Student: The target is a DUF4852 domain-containing protein from Rhizobium: MTVFDTKKIYIGLAAACILAGSTLASAAADFSYNALLPVYLKLDRTLMPDDIVDGYMETYRPEVWSRFRDDEFELQEKREETLQILKDAIAAANPDEVFTIQTRFEFGDYNFESEKFDFQPLEEGLYFNVDQCCTSLPRQLKVFFANPKIIDGIPMEKAKAKAFLNARKSSYGTVDRVVLAKVNIRMKEVRSRGEMVAEIQEMQLYDREGRSLIMKLEGAQETAVSQ

The starting nanobody is: QVQLQESGGGLVQPGGSLRLSCAASGFTISEYQMNWVRQAPEKGLEWVSAIMGDGIGDYYKDSVKGRFTVSRDNAKNTLYLQMNSLKPEDAAQYYCAKGPHRRRRAYHYRGQGTQVTVSS

Predicted structure:
């Protein structure tokens, strides 16, 4: 089938959908290398744009890189062009942008004295990792947390906790302790190359499939102390 | 029924490398926190590393950070531990385990283990 007009029509429609999708797509930036990188570069004052422009070109302008990397005069022109693109991206980055990590955690046993399920999913030293293969940019962006203790247990009254577990129990008595978490974070700083520190704003817990909100865990109180 | 099978241990010299594997059956590893734990002779179980469900977060005991890397292959339902720059204190029986390491019964779901020996 040689439907060249179909490709033209599809390209036009895809462009319109992309533009509309870009303005209406998920408001939260996905937790991905591409979404984090501009904020990382804005926060990492030790990386000069000139030092990373070739890695940026290799990653985001691969056709240009592959075509011109062996010709130093053409490459210099493309480096200048790419450098401006990179500087504009850094300038446009919002350091207060909220990112959402969507992942699954397990909660532990119920503590009858504290009336909480054991739940410290963002333990000290935990980092979330995104990477981009084959680049001289920071290949990995590791996101650590400034306030991991803000999420400390799932509070639930004893009768509700019993019902909650019973609803998750199999016919063999095995309890499904998996929850889907949406963790809203804001980047605070870059502490070393490729290492970011974020502040947890809130965590929303859903059932395993993400259909029903169980509860919202917030750090509304400023009692979380990094020590 | 949950089953875990560790492999890949052996004898290495200080500074050497090993890659441990943990084949899982009876559950989907991507849905759970998975751990590596170890036990040296006459010692209790020591947690080493974990990878979170869905695979985007991992963490490590400070003494192995930078030297060990946990990973998994969801298609093979298999957990891995890449161990580089091995030291004599890393010698132990290594186990993979299902679930949060802080749960009271967390390590009921572990395999038979695989022995790592570091010479001298």

How does it sit, numbering each chain sequentially?

Tutor: Both the structures and the binding changes here are computed, not measured. In the binder's CDR2, Ile56 and Asp58 make backbone hydrogen bonds with target strand residues Asn129 and Tyr127, while Met52 rests against target Phe105 and Leu126. In CDR1, Tyr32 lies on target Glu106 and Val178, and Glu31 pairs with target Arg208. In CDR3, Arg102 and Arg103 form salt bridges with target Glu123 and Asp109.

Student: What is expected of Ile56Thr + Gly57Met?

Tutor: Binding is likely impaired relative to the start. Ile56 originally touches target Thr103 and Phe128, and Gly57 grazes target Tyr127 and Phe128. The mutant has no reliable pose, so neither mutation can be singled out.

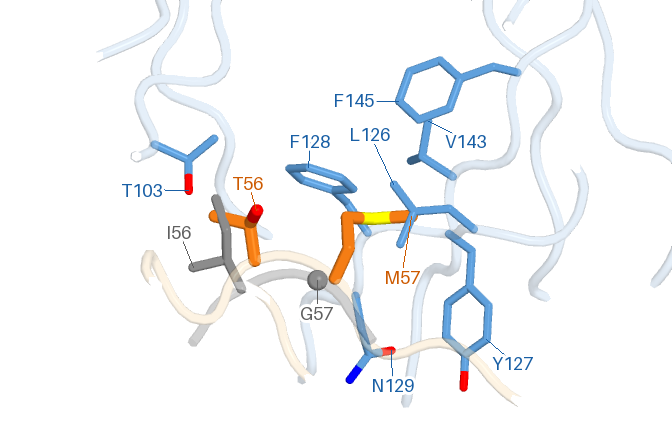
Ile56Thr + Gly57Met overlaid on the earlier pose near target Thr103 and Phe128, with old side chains gray, new ones orange and target residues blue. Here and below, any dashes link polar atoms that lie close in one sampled model; a bond that most other predictions lack is treated as absent in the text.

Student: How does Ile56Asp compare with the start?

Tutor: It probably underperforms. Its placement is uncertain, but a carboxylate may be a poor substitute for a hydrophobic side chain beside target Phe128.

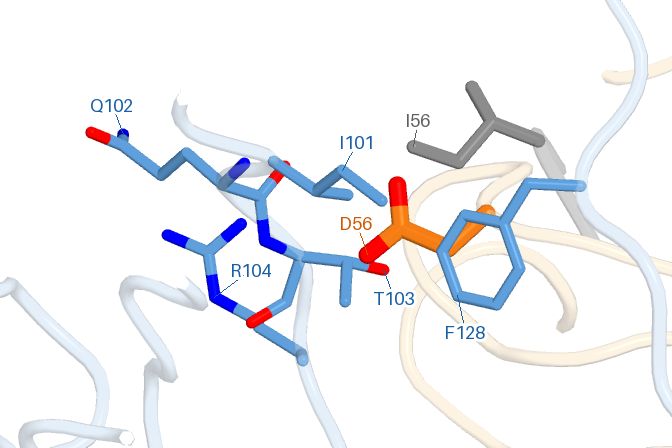
Ile56Asp overlaid on the earlier pose near target Thr103 and Phe128.

Student: What does Asp58Leu do?

Tutor: It boosts predicted binding greatly and becomes the best design so far. Leucine keeps the backbone bond to target Tyr127 and also packs against that residue, whose ring plausibly prefers a nonpolar neighbor. Binder Ile56 gains contact with target Phe31, although binder Arg102 loses its salt bridge.

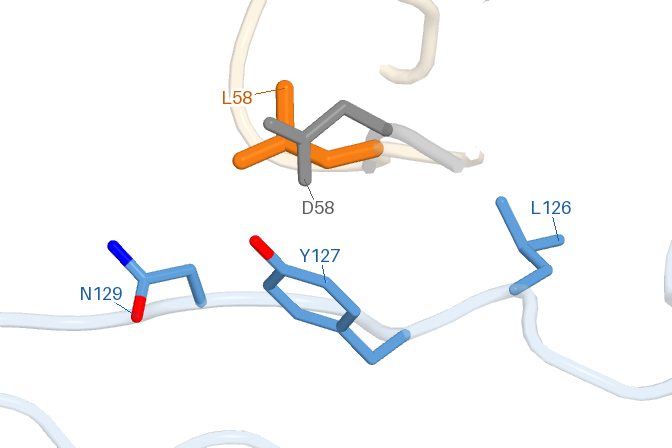
Asp58Leu beside target Leu126, Tyr127 and Asn129.

Student: Building on that, is Leu58Tyr a gain, loss or wash?

Tutor: A predicted wash, so leucine stays. Tyrosine keeps both interactions with target Tyr127 and also reaches target Asn129, without evident benefit.

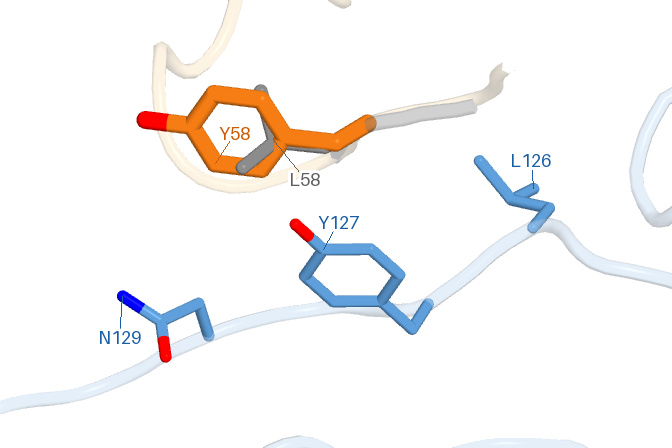
Leu58Tyr beside target Tyr127 and Asn129.

Student: Is Tyr32Val + Leu58Val a weaker or stronger partner?

Tutor: Much weaker, the prediction suggests. In the best design so far, Tyr32 touches target Glu106 and Val178 and hydrogen bonds to target Arg208, while Leu58 covers target Tyr127. Valines may be too short for these jobs, but there is no dependable pose to show which matters.

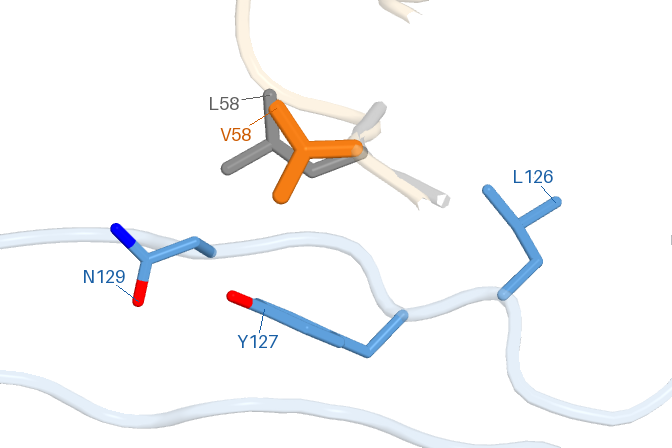
Leu58Val beside target Tyr127 and Asn129.

Student: What is the outlook for Asp54Tyr?

Tutor: Binding is expected to be severely impaired. Asp54 only brushes target Thr103 and Arg104 in the best design so far, and the mutant cannot be placed reliably, so contacts do not explain the drop. Added bulk or lost charge near that arginine might contribute.

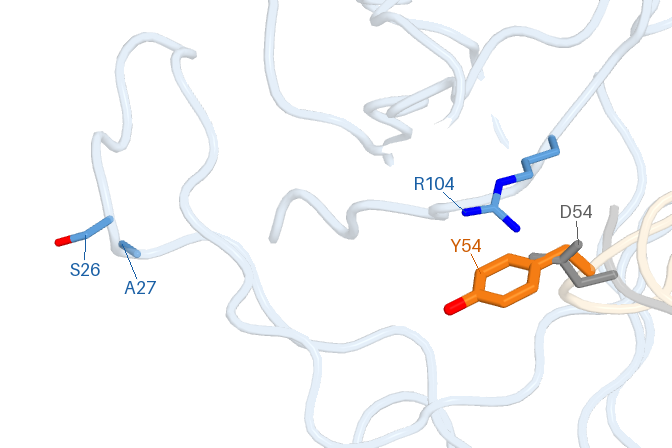
Asp54Tyr with target Ser26, Ala27 and Arg104.

Student: How does Met52Ile + Arg103Ile fare?

Tutor: It probably outperforms the best design so far, and both mutations carry forward. Ile52 keeps methionine's contacts with target Phe105 and Leu126. Binder Arg103 pairs with target Asp109 but sits near the like-charged target Arg177, whereas Ile103 merely skims target Gly108 and Asp118. Binder Arg102 also loses a hydrogen bond to target Gln120. Less repulsion or a better fit at position 52 could be responsible.

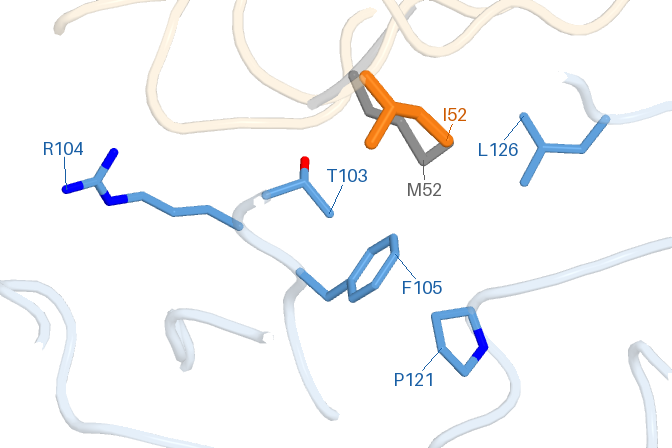
Met52Ile beside target Phe105 and Leu126.

Student: How does Tyr32Asn + Ile52Val change binding?

Tutor: It sharply erodes predicted binding. Asn32 hardly reaches target Glu106 and Val178 and lacks the bond to target Arg208. Val52 retains target Leu126 but loses target Phe105. Both smaller side chains give up packing, so either could be costly.

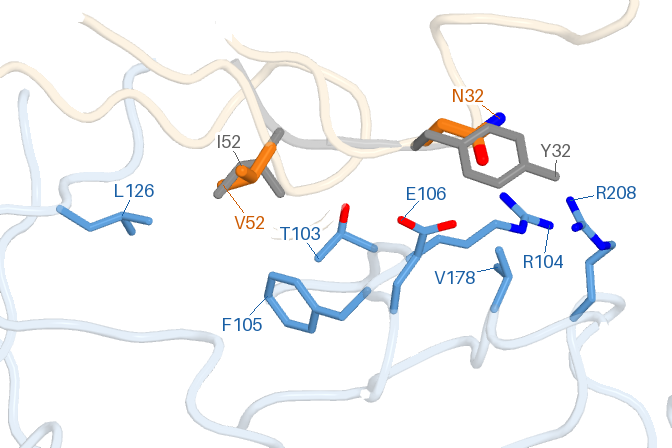
Tyr32Asn + Ile52Val among target Phe105, Glu106, Leu126, Val178 and Arg208.

Student: Gain, loss or wash for Ile56Gly + Gly57Leu?

Tutor: A computed loss. Gly56 keeps the backbone bond to target Asn129 but gives up isoleucine's packing against target Phe31 and Phe128. Leu57 picks up target Thr103, Phe105, Phe128 and Phe145, and binder Leu58 adds target Asn129. Perhaps this cannot repay the missing isoleucine, or the loop needs glycine at 57.

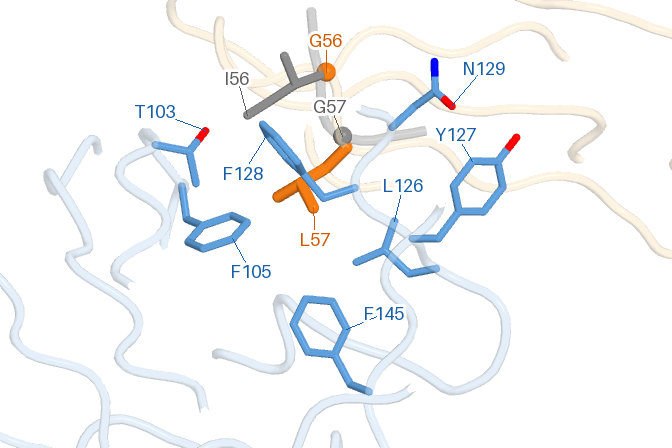
Ile56Gly + Gly57Leu among target Thr103, Phe105, Phe128 and Phe145.

Student: Is Ile56His + Arg102His weaker or stronger?

Tutor: Apparently neither, as modelled, so it is not kept. His56 loses the packing against target Phe31 and Phe128 but adds a hydrogen bond to the backbone of target Asn129, which may compensate. His102 gives up arginine's current salt bridge to target Asp118 and its contact with target Gln120.

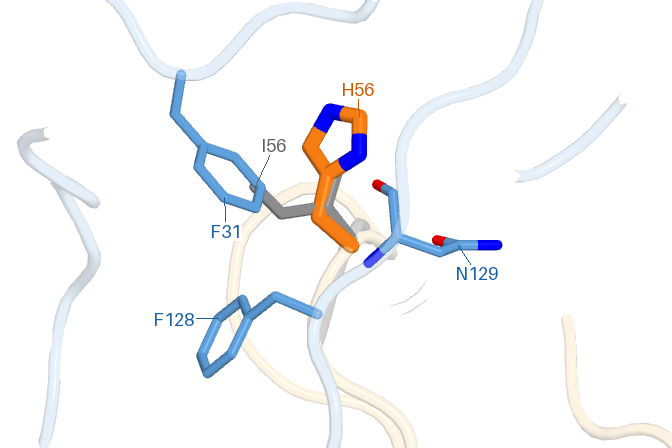
Ile56His beside target Phe31, Phe128 and Asn129.

Student: What should I expect from Tyr59Phe?

Tutor: Predicted binding is comparable, and tyrosine stays. Phenylalanine still lies against target Glu123, Gly125 and Leu126, but cannot hydrogen bond to Glu123 or the target's Glu124 backbone. Binder Arg102 trades its salt bridge for a hydrogen bond to target Gln120. The hydroxyl seems dispensable.

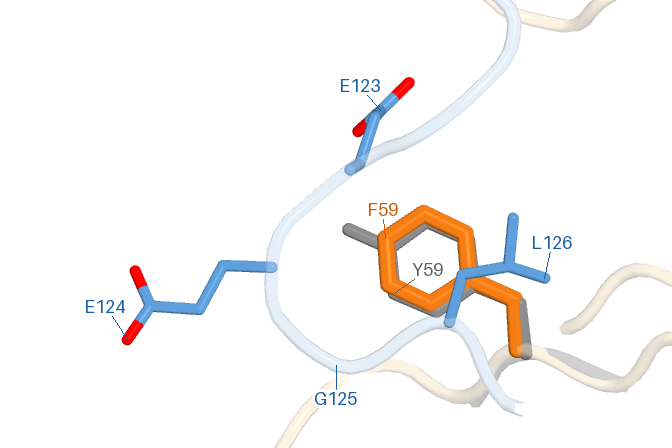
Tyr59Phe beside target Glu123, Glu124, Gly125 and Leu126.

Student: How does Tyr32Trp + His101Pro compare?

Tutor: It probably underperforms by a wide margin. Trp32 keeps target Val178 but loses target Glu106 and Arg208, while Pro101 drops histidine's hydrogen bond to target Glu123. Proline might also distort CDR3, and the two effects cannot be separated.

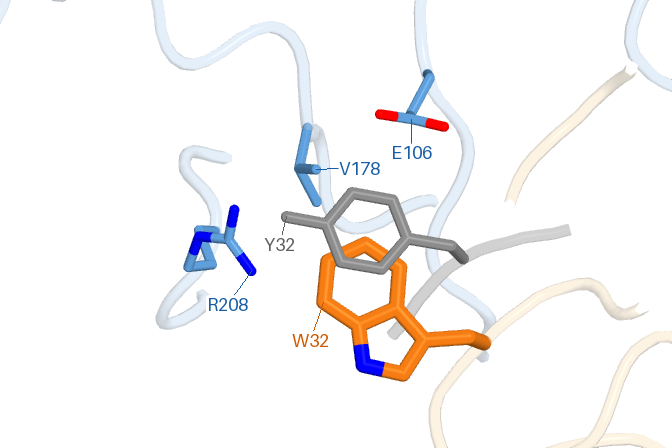
Tyr32Trp beside target Glu106, Val178 and Arg208.

Student: What does Arg102Lys do?

Tutor: It leaves predicted binding as is, so arginine remains. Lysine pairs with target Glu123 instead of Asp118, suggesting that either acidic partner will serve. Binder Ile103 gains contact with target Phe107, while binder Tyr59 loses its bond to target Glu124.

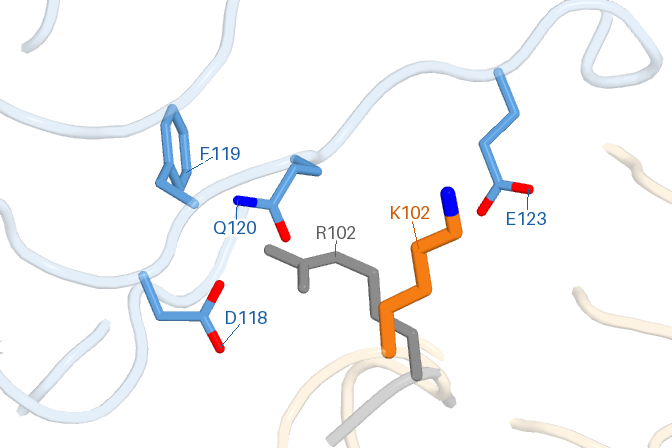
Arg102Lys among target Asp118, Gln120 and Glu123.

Student: Is Pro100Tyr a gain, loss or wash?

Tutor: A wash is predicted, and proline stays. Tyrosine extends the packing from target Glu106 to Phe107 and Gly108, and adds hydrogen bonds with target Glu106 and Gln120. However, binder Tyr32 loses target Glu106 and binder Tyr59 loses target Glu124, which may cancel the benefit.

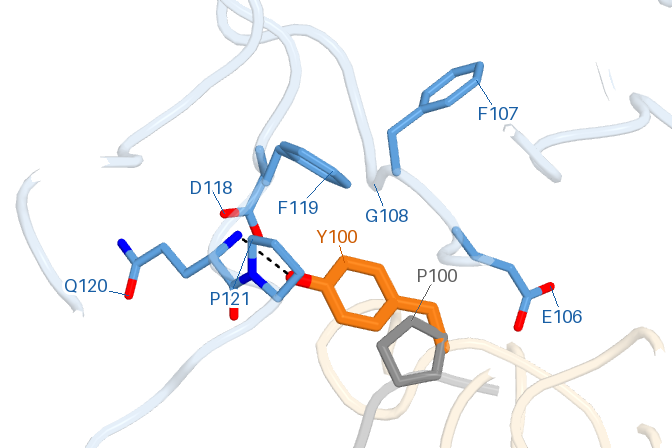
Pro100Tyr among target Glu106, Phe107, Gly108 and Gln120.

Student: Does Tyr59Asn make a weaker or stronger partner?

Tutor: Stronger, it appears from the prediction, and it is kept. Asparagine gives up target Glu123 but retains the bond to the target's Glu124 backbone and the packing against Gly125 and Leu126. Binder Arg102 moves from target Asp118 and Gln120 to pair with Glu123, and binder Arg104 gains a salt bridge to target Asp109. The smaller residue may let CDR3 settle more favorably.

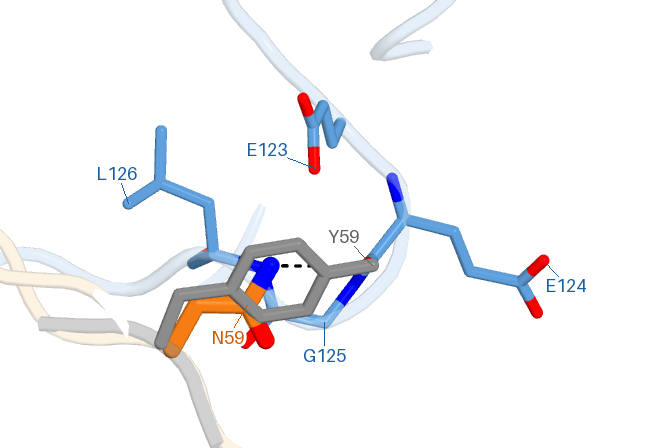
Tyr59Asn beside target Glu123, Glu124, Gly125 and Leu126.

Student: Which design ranks highest overall?

Tutor: Met52Ile + Asp58Leu + Tyr59Asn + Arg103Ile, which has a confidently modelled interface and is predicted to bind far better than the start: QVQLQESGGGLVQPGGSLRLSCAASGFTISEYQMNWVRQAPEKGLEWVSAIIGDGIGLNYKDSVKGRFTVSRDNAKNTLYLQMNSLKPEDAAQYYCAKGPHRIRRAYHYRGQGTQVTVSS

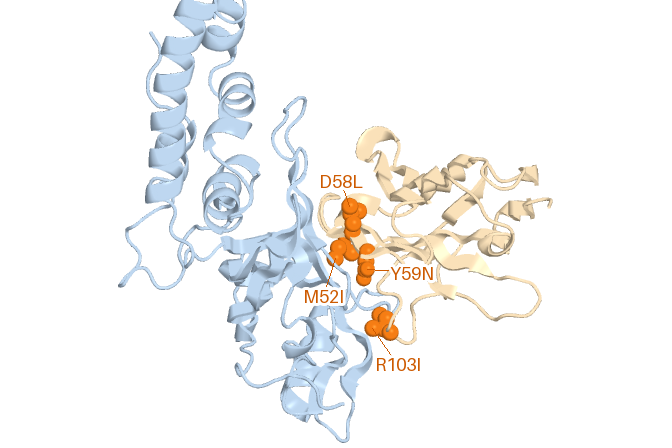
The final complex, with the target pale blue, the binder pale orange and side chains that differ from the start as orange spheres.

Student: What does this target want from a binder?

Tutor: The predictions favor a CDR2 that pairs its backbone with target Tyr127 and Asn129 and covers the nearby hydrophobic surface. On the binder, that means leucine or tyrosine at 58 against target Tyr127, isoleucine at 52 reaching target Phe105, and isoleucine at 56 against target Phe31 and Phe128, though histidine seems tolerated there. At binder position 59, asparagine is preferred to either aromatic residue tried.

Around that core, they favor keeping binder Tyr32 against target Glu106, Val178 and Arg208, with positive CDR3 side chains facing target Glu123 and Asp109. Binder positions 100 and 102 allow some variation, and 103 need not be charged.

They disfavor aspartate at binder positions 56 and 58, and tyrosine at 54. Every mutant replacing binder Tyr32, Gly57 or His101 also ranks lower, although always alongside another mutation. Extra contacts alone do not ensure better predicted binding, especially when they displace existing ones.